User: The target is a DUF433 domain-containing protein from Trichocoleus: MTEIRELLNQYTELSLEVTGKVRVFKGTLVSAWFVLTLIEVGWSQEDIAKNYTSIQPEAIAALYEWCENQQNLKHALDVLRQGN

The starting antibody Fv, numbered sequentially along each chain: VH: EVQLVESGGGLVQPGGSLRLSCAASGFTVSSGSIHWVRQAPGKGLEWVARINAKFGSIRYADSVKGRFTISADTSKNTAYLQMNSLRAEDTAVYYCAKINVEDKVLALDVWGQGTLVTVSS VL: DIQMTQSPSSLSASVGDRVTITCRASQDISQYGQDLLAWYQQKPGKAPKLLIYWASSLYSGVPSRFSGSGSGTDFTLTISSLQPEDFATYYCQQLDGGIITFGQGTKVEIK

Modelled complex:
């Protein structure tokens, strides 16, 4: 149901970096791209939350559940690759 | 304990097809990404494809896109690489590999022994 | 696409030498997350073996003479005192969004 762009707008924001902008979870320097990479390689939602405590657990849960329910992890990675 | 074993390599003519298998033990094939990496004789490592069966996430290198299909069968705990329209430049040892997530290592730390594919007329 | 370029392509060294191999990414790989850079050793007829992950973390069971350093675009593998079993080919590798790219390899040969 929830479009990945809406989910990203709710929990993430663009952050300025020395070499460019990256989309990070609000209030953190942890990129959405990095968390999707962790999901892709097989990290559990629990392990992500335990290792990246600065991210709201709700944000991790929403993203992980979206990937499971939509089976569209590639789409999320493609959206982020385009800078949105 | 965690192991990957490739099979299905052999000699095949250009334009032919071959299916490689990557049998997993000590973990469930759908628990993370399985990768195929190949190495032509005397050459370096080339990433070929990956699958995360849980999320249905598949990616291919440009060099094989449209000709190779990666898949997984969770009931047999095995990943496959279907190779079609084979060319001489596909001649290589094919490895399957994965990232072991229990150690939070984000690198390929589990490799099979490799299976040789020779594409020759 | 991120390209990984190793230097040198080959080198000759003696047992006991300090060996340094470099790996350069075509763009800053830390902008898409952490420095997901690994180093592998491969001997003829064998599968690659992981040495270093996260640019500088030593994999379990790997001798402490191996070390990794660097960030962003420039990475280094160092062997502090080369041993007979270290004559092999070494590869760097990065992970970006579930896609893996290897360097072209550096062959370390006995002098």
């Amino acid at each position: 149901m929830t479009e990945i762009r809406e989910l990203l707008n709710q929990y993430t924001e663009l952050s300025l970096e020395v070499t460019g902008k990256v989309r990070v979870f609000k209030g953190t320097l942890v990129s959405a791209w990095f968390v999707l990479t962790l999901i892709e390689v097989g990290w559990s939602q629990e392990d992500i939350a335990k290792n990246y405590t600065s991210i709201q657990p709700e944000a991790i849960a929403a993203l992980y559940e979206w990937c499971e329910n939509q089976q569209n992890l590639k789409h999320a990675l493609d959206v982020l690759r385009q800078g949105n | 304990e965690v192991q990957l074993v490739e099979s299905g390599g052999g000699l095949v003519q250009p334009g032919g097809s071959l299916r490689l298998s990557c049998a997993a033990s000590g973990f469930t094939v759908s628990s993370g990404s399985i990768h195929w990496v190949r190495q032509a004789p005397g050459k370096g490592l080339e990433w070929v494809a990956r699958i995360n069966a849980k999320f249905g996430s598949i990616r291919y290198a440009d060099s094989v896109k449209g000709r190779f299909t990666i898949s997984a069968d969770t009931s047999k705990n095995t990943a496959y690489l279907q190779m079609n329209s084979l060319r001489a430049e596909d001649t290589a040892v094919y490895y399957c590999a994965k990232i072991n997530v229990e150690d939070k290592v984000l690198a390929l730390d589990v490799w099979g022994q490799g299976t040789l594919v020779t594409v020759s007329s | 696409d991120i390209q990984m370029t190793q230097s040198p392509s080959s080198l000759s060294a003696s047992v006991g030498d300090r060996v340094t191999i470099t790996c350069r990414a075509s763009q800053d790989i830390s902008q898409y997350g952490q420095d997901l850079l690994a180093w592998y050793q491969q001997k003829p007829g064998k599968a690659p073996k992981l040495l270093i992950y996260w640019a500088s973390s030593l994999y379990s069971g790997v001798p402490s003479r191996f070390s990794g350093s660097g960030s962003g675009t420039d990475f280094t593998l160092t062997i502090s005192s080369l041993q007979p079993e270290d004559f092999a080919t070494y590869y760097c590798q990065q992970l970006d969004g579930g896609i893996i790219t290897f360097g072209q390899g550096t062959k370390v040969e006995i002098k």

All structures and binding effects here are computed and await experimental confirmation.

Do heavy-chain S33H and light-chain Q31S and W54L cost any binding?

Advisor: Yes, predicted binding falls sharply. Heavy-chain Ser33 and light-chain Gln31 only graze the target, while light-chain Trp54 rests against target Phe34. Losing that aromatic pairing may matter, but the mutant has no reliable pose to check.

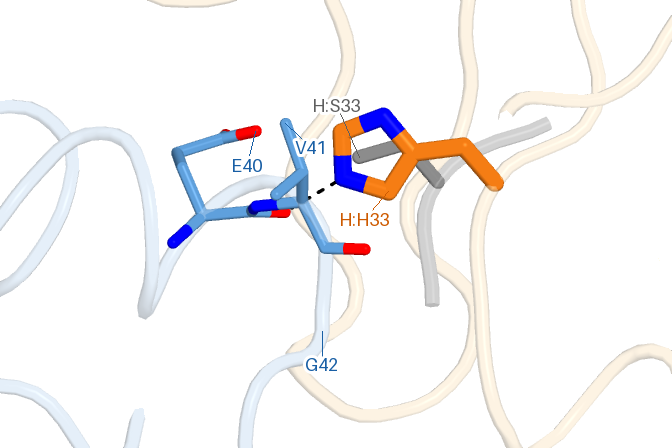
Heavy-chain S33H (old side chain gray, new orange) with target Glu40, Val41 and Gly42 (blue). In every panel, a dashed line is a polar contact in that particular model; some don't hold up in repeat predictions, and the text doesn't count them.

User: Do heavy-chain S33T and F55Y with light-chain G98D lose or gain affinity?

Advisor: They lose substantial predicted affinity. Heavy-chain Phe55, in CDR-H2, occupies a pocket formed by target Ile39, Tyr64, Cys67, Glu68 and Leu73. A hydroxyl may suit this largely nonpolar site poorly, though the mutant cannot be placed confidently.

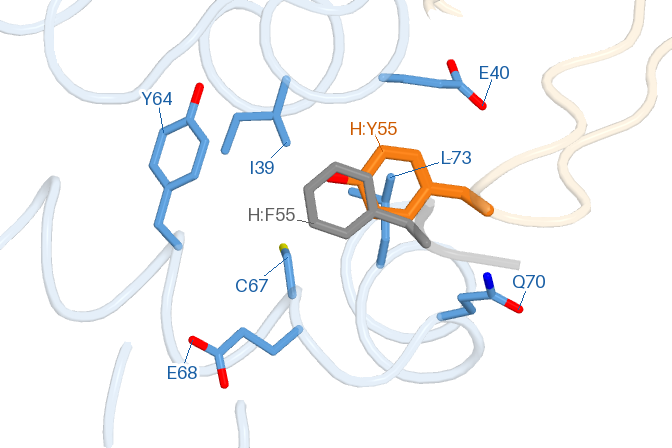
Heavy-chain F55Y with target Ile39, Tyr64 and Leu73.

User: Tell me plainly whether heavy-chain L106M with light-chain L36S helps or harms.

Advisor: It helps predicted binding, and this mutant becomes the current lead. Heavy-chain Met106, in CDR-H3, keeps leucine's contacts with target Leu38 and Trp43 and adds Val41, perhaps through its flexible reach. Light-chain positions 34 and 36 release target Phe34, while light-chain Tyr32 gains target Val24 and Leu29. Either substitution could be responsible.

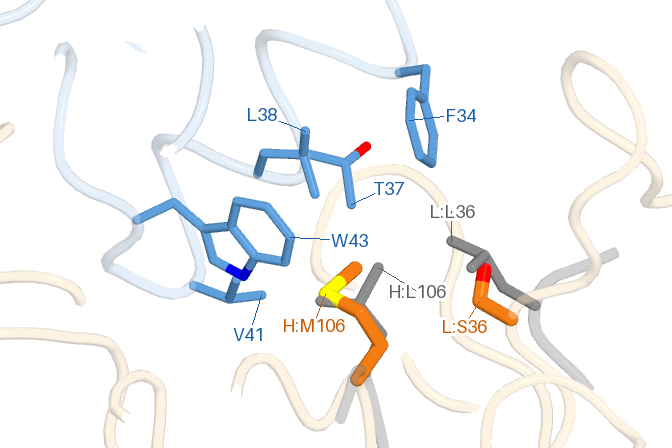
Heavy-chain L106M and light-chain L36S with target Phe34, Leu38, Val41 and Trp43.

User: Is there a cost to heavy-chain V105P with light-chain D96W?

Advisor: Yes, modelled binding weakens. Heavy-chain Pro105 gains contact with target Trp43, but light-chain Trp96 meets target Trp33 without aspartate's hydrogen bond. Light-chain Tyr32 also loses a hydrogen bond, so the added packing may not compensate.

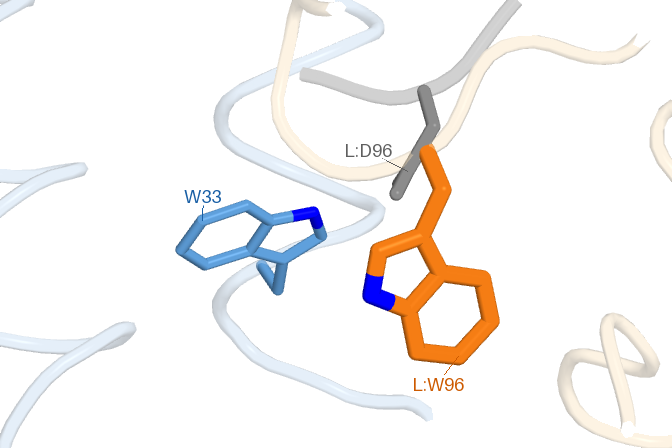
Light-chain D96W with target Trp33.

User: Does affinity rise or fall with heavy-chain F55Y and G56R plus light-chain L95F?

Advisor: Predicted affinity falls steeply, leaving no dependable pose. In the current lead, heavy-chain Phe55 fills the pocket, neighbouring Gly56 skims target Gln71 and Asn72, and light-chain Leu95 touches target Val41. All three grow, so crowding is plausible.

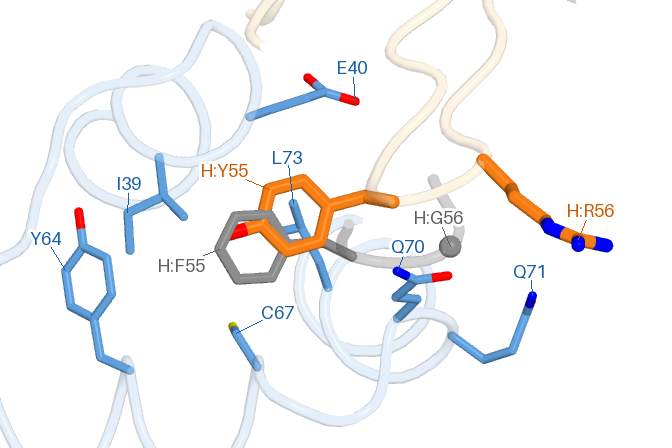
Heavy-chain F55Y and G56R with target Tyr64, Gln71 and Leu73.

User: Does heavy-chain M106F with light-chain Y32M help or harm?

Advisor: It harms computed binding. Heavy-chain Phe106 trades target Trp43 for Phe34 and Thr37. Light-chain Met32 keeps some packing but lacks tyrosine's hydrogen bonds to the target backbone at Leu29 and Ser31, which may contribute.

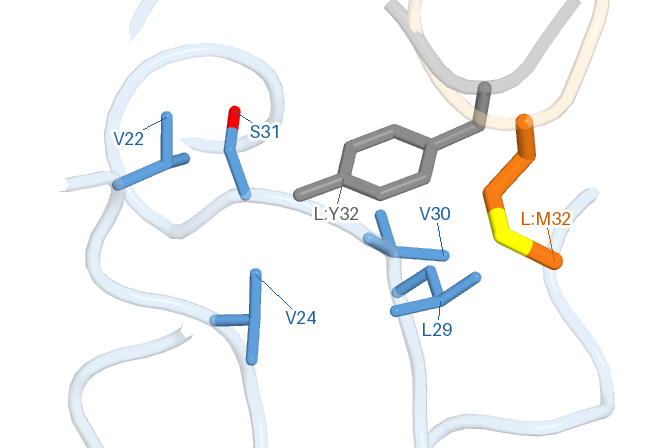
Light-chain Y32M with target Leu29, Val30 and Ser31.

User: Do we sacrifice binding with heavy-chain F55M and V105P plus light-chain G98S?

Advisor: No, predicted binding improves, making this the current lead. Heavy-chain Met55 retains phenylalanine's pocket contacts, suggesting that a ring is unnecessary. Light-chain Ser98 adds packing against target Trp33, while heavy-chain Pro105 makes no lasting contact. Their contributions cannot be separated.

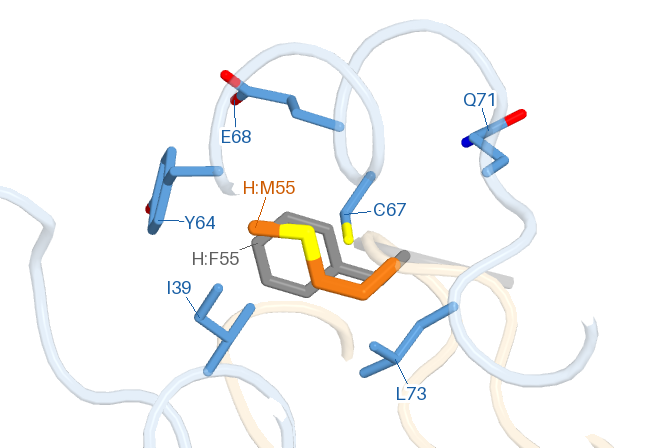
Heavy-chain F55M with target Ile39, Tyr64, Cys67 and Leu73.

User: Does heavy-chain S33M with light-chain L95G lose or gain affinity?

Advisor: It loses heavily in the prediction, and its placement is uncertain. Heavy-chain Ser33 sits against target Glu40, their backbones hydrogen-bonded, so methionine may not fit. Glycine also removes the light-chain side chain covering target Val41.

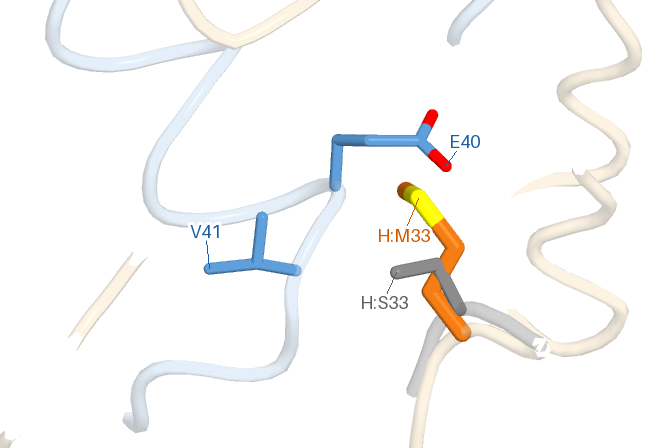
Heavy-chain S33M, overlaid on the earlier pose, with target Glu40 and Val41.

User: Plainly, do heavy-chain M55F, K104F and M106L help or harm?

Advisor: They greatly harm predicted binding. Heavy-chain Phe55 loses the backbone hydrogen bonds to target Asn72 and Leu73. Heavy-chain Phe104 only brushes target Trp43, whereas lysine lies against both Trp43 and the oppositely charged Asp47. Heavy-chain Leu106 exchanges target Leu38 for Phe34.

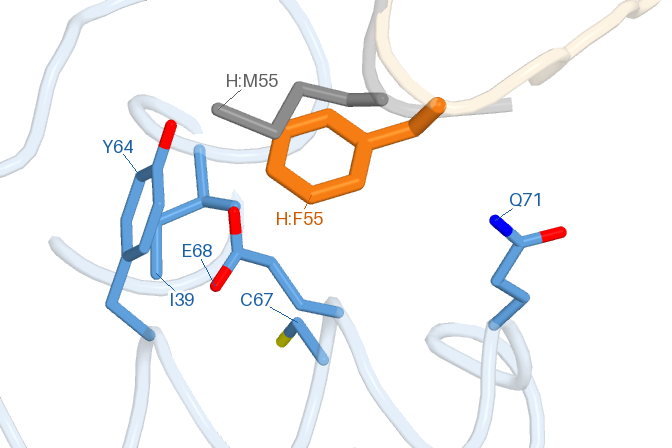
Heavy-chain M55F, with the old binder overlaid on the new pose, beside target Ile39 and Tyr64.

User: Do heavy-chain S57R and I99T with light-chain Y32H cost anything?

Advisor: Yes, a large loss is predicted, with no trustworthy pose. Heavy-chain Ser57 hydrogen-bonds to target Glu40, heavy-chain Ile99 covers target Val41, and light-chain Tyr32 meets target Val30. Arginine's bulk or greater polarity beside those valines could be to blame.

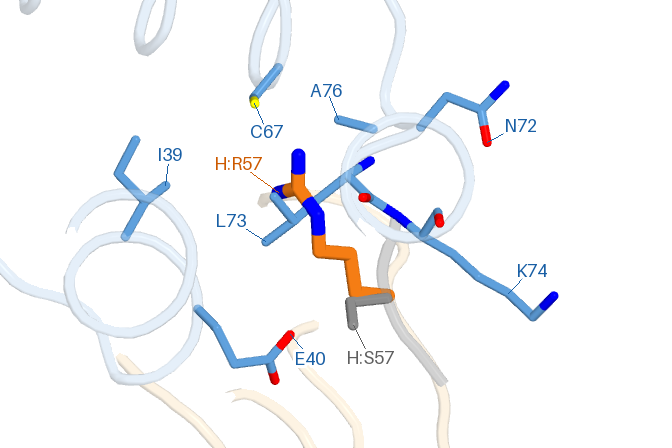
Heavy-chain S57R, overlaid on the earlier pose, with target Glu40 and Leu73.

User: Is affinity lost or gained with heavy-chain D103S and light-chain D96W?

Advisor: Computed affinity is lost. Neither position engages the target firmly before or after, so the contacts explain little, although light-chain Ser98 loses its hold on target Trp33.

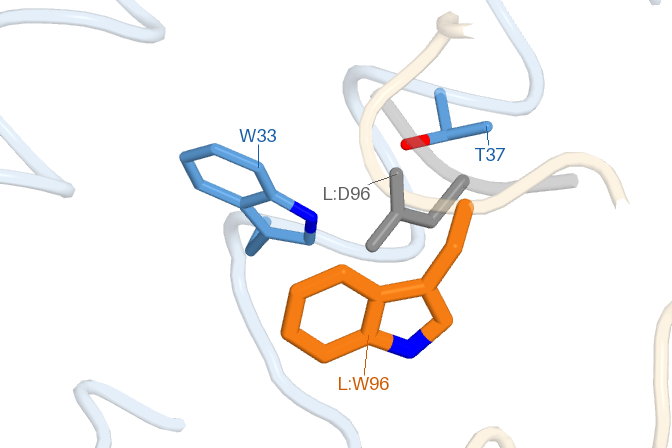
Light-chain D96W with target Trp33 and Thr37.

User: Is heavy-chain S31A with light-chain G97T helpful or harmful?

Advisor: Very harmful to predicted binding. Heavy-chain Ser31 scarcely reaches target Gly42, but the backbone of light-chain Gly97, in CDR-L3, hydrogen-bonds to target Thr37. A branched side chain might hinder that approach, though no reliable pose shows it.

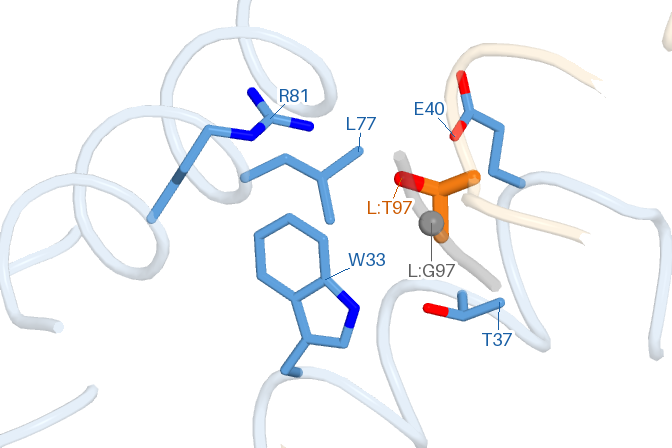
Light-chain G97T with target Trp33, Thr37 and Glu40.

User: Do heavy-chain I58Y and I99L with light-chain G97K cost binding?

Advisor: Yes, modelled binding drops greatly. Heavy-chain Tyr58 gains a hydrogen bond to target Gln70, and heavy-chain Leu99 still covers target Val41. However, light-chain Lys97 swaps the bond to target Thr37 for packing against Trp33, the pose shifts, and heavy-chain Lys54 loses its salt bridge to target Glu68.

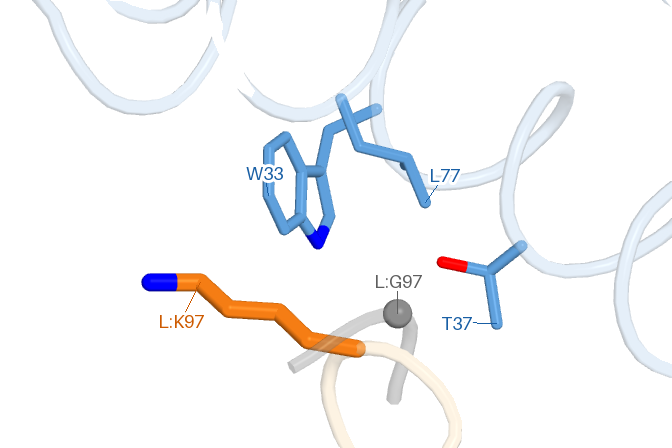
Light-chain G97K with target Trp33, Thr37 and Leu77.

User: Do heavy-chain R50L and S57R with light-chain G97V lower or raise affinity?

Advisor: They lower predicted affinity sharply. The salt bridge to target Glu40 passes from heavy-chain Arg50 to Arg57, and light-chain Val97 adds packing while keeping the bond to target Thr37. The pose shifts and heavy-chain Lys54 again parts from target Glu68, suggesting that the new contacts displace useful ones.

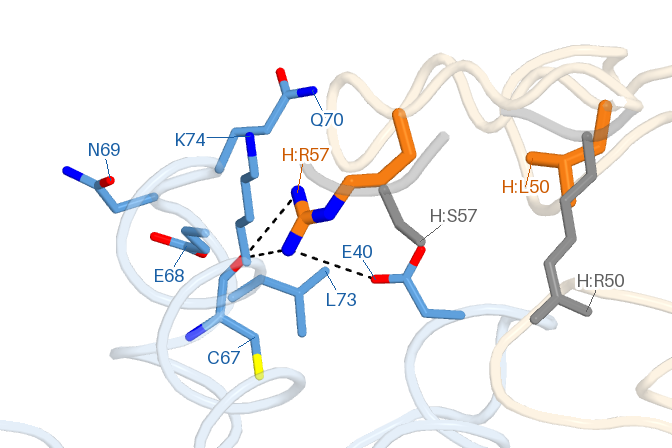
Heavy-chain S57R and R50L with target Glu40, Cys67 and Gln70.

User: Tell me whether light-chain Y32N, Q34D and D96W help or harm.

Advisor: They help predicted binding, and this becomes the current lead. Light-chain Asn32 leaves target Val30 for Tyr52, light-chain Asp34 gives up glutamine's hydrogen bond to that tyrosine, and light-chain Trp96 lies against target Trp33. In a shifted pose, heavy-chain Ser33, Arg50 and Asn52 gain hydrogen bonds to the target backbone at Val41, Glu40 and Ile39, possibly explaining the gain. D96W also appears in two losing mutants, so any benefit seems context-dependent.

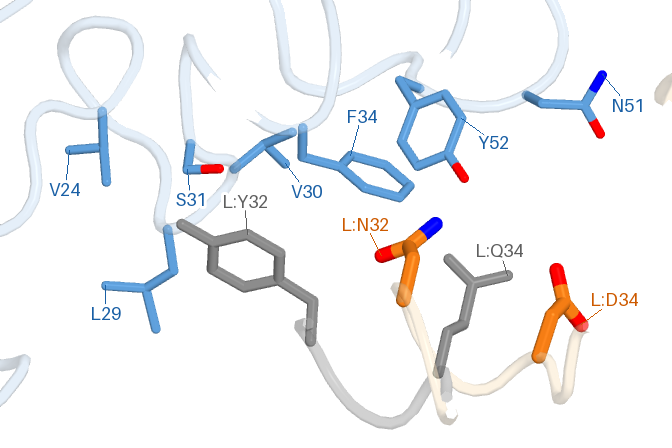
Light-chain Y32N and Q34D with target Val30, Phe34 and Tyr52.

User: Does heavy-chain K54M with light-chain G97K and S98L cost anything?

Advisor: Yes, much of the predicted binding. Heavy-chain Met54 still touches target Glu68 but lacks the complementary charge and the hydrogen bonds to target Tyr64 and Gln71. Light-chain Lys97 finds no stable partner, and although light-chain Leu98 adds target Thr37, light-chain Trp96 loses target Trp33.

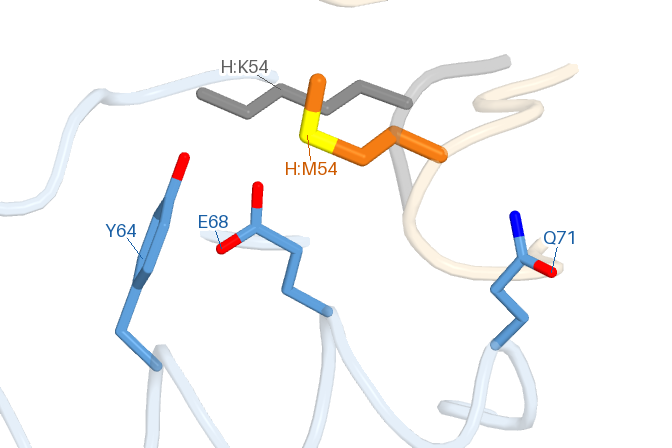
Heavy-chain K54M with target Tyr64, Glu68 and Gln71.

User: Which design is best overall?

Advisor: The current lead, predicted to bind far better than the start. It carries heavy-chain F55M, V105P and L106M with light-chain Y32N, Q34D, L36S, D96W and G98S: VH: EVQLVESGGGLVQPGGSLRLSCAASGFTVSSGSIHWVRQAPGKGLEWVARINAKMGSIRYADSVKGRFTISADTSKNTAYLQMNSLRAEDTAVYYCAKINVEDKPMALDVWGQGTLVTVSS VL: DIQMTQSPSSLSASVGDRVTITCRASQDISQNGDDSLAWYQQKPGKAPKLLIYWASSLYSGVPSRFSGSGSGTDFTLTISSLQPEDFATYYCQQLWGSIITFGQGTKVEIK

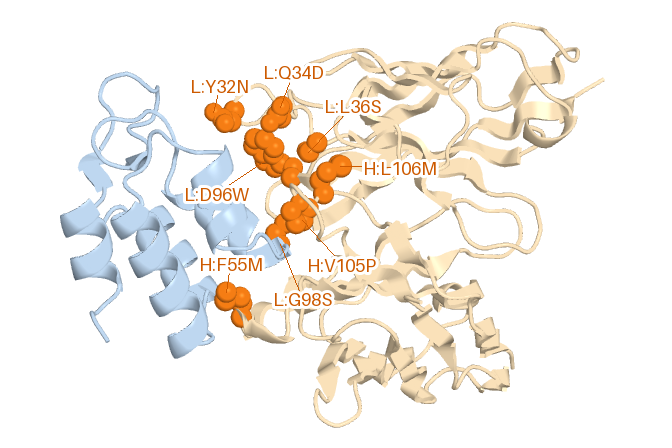
The final complex, with the target pale blue, the binder pale orange and substituted side chains as orange spheres.

User: What does this target want from a binder?

Advisor: The predictions favor surrounding target Glu40 with positive charges and hydrogen-bond donors: heavy-chain Arg50, Asn52, Ser57 and Arg59. They also favor heavy-chain Lys54 beside target Tyr64 and Glu68, and flexible, nonpolar heavy-chain Met55 in the adjoining pocket. Hydrophobic packing completes the interface, with heavy-chain Ile99 and light-chain Leu95 on target Val41, heavy-chain Lys104 and Pro105 and light-chain Trp54 on target Trp43, and light-chain Trp96 on target Trp33.

They disfavor enlarging heavy-chain Ser33, heavy-chain Ser57 or light-chain Gly97, placing tyrosine at heavy-chain 55, and removing the positive charges at heavy-chain 50, 54 or 104. Because every mutant combines substitutions, each of these preferences is an inference.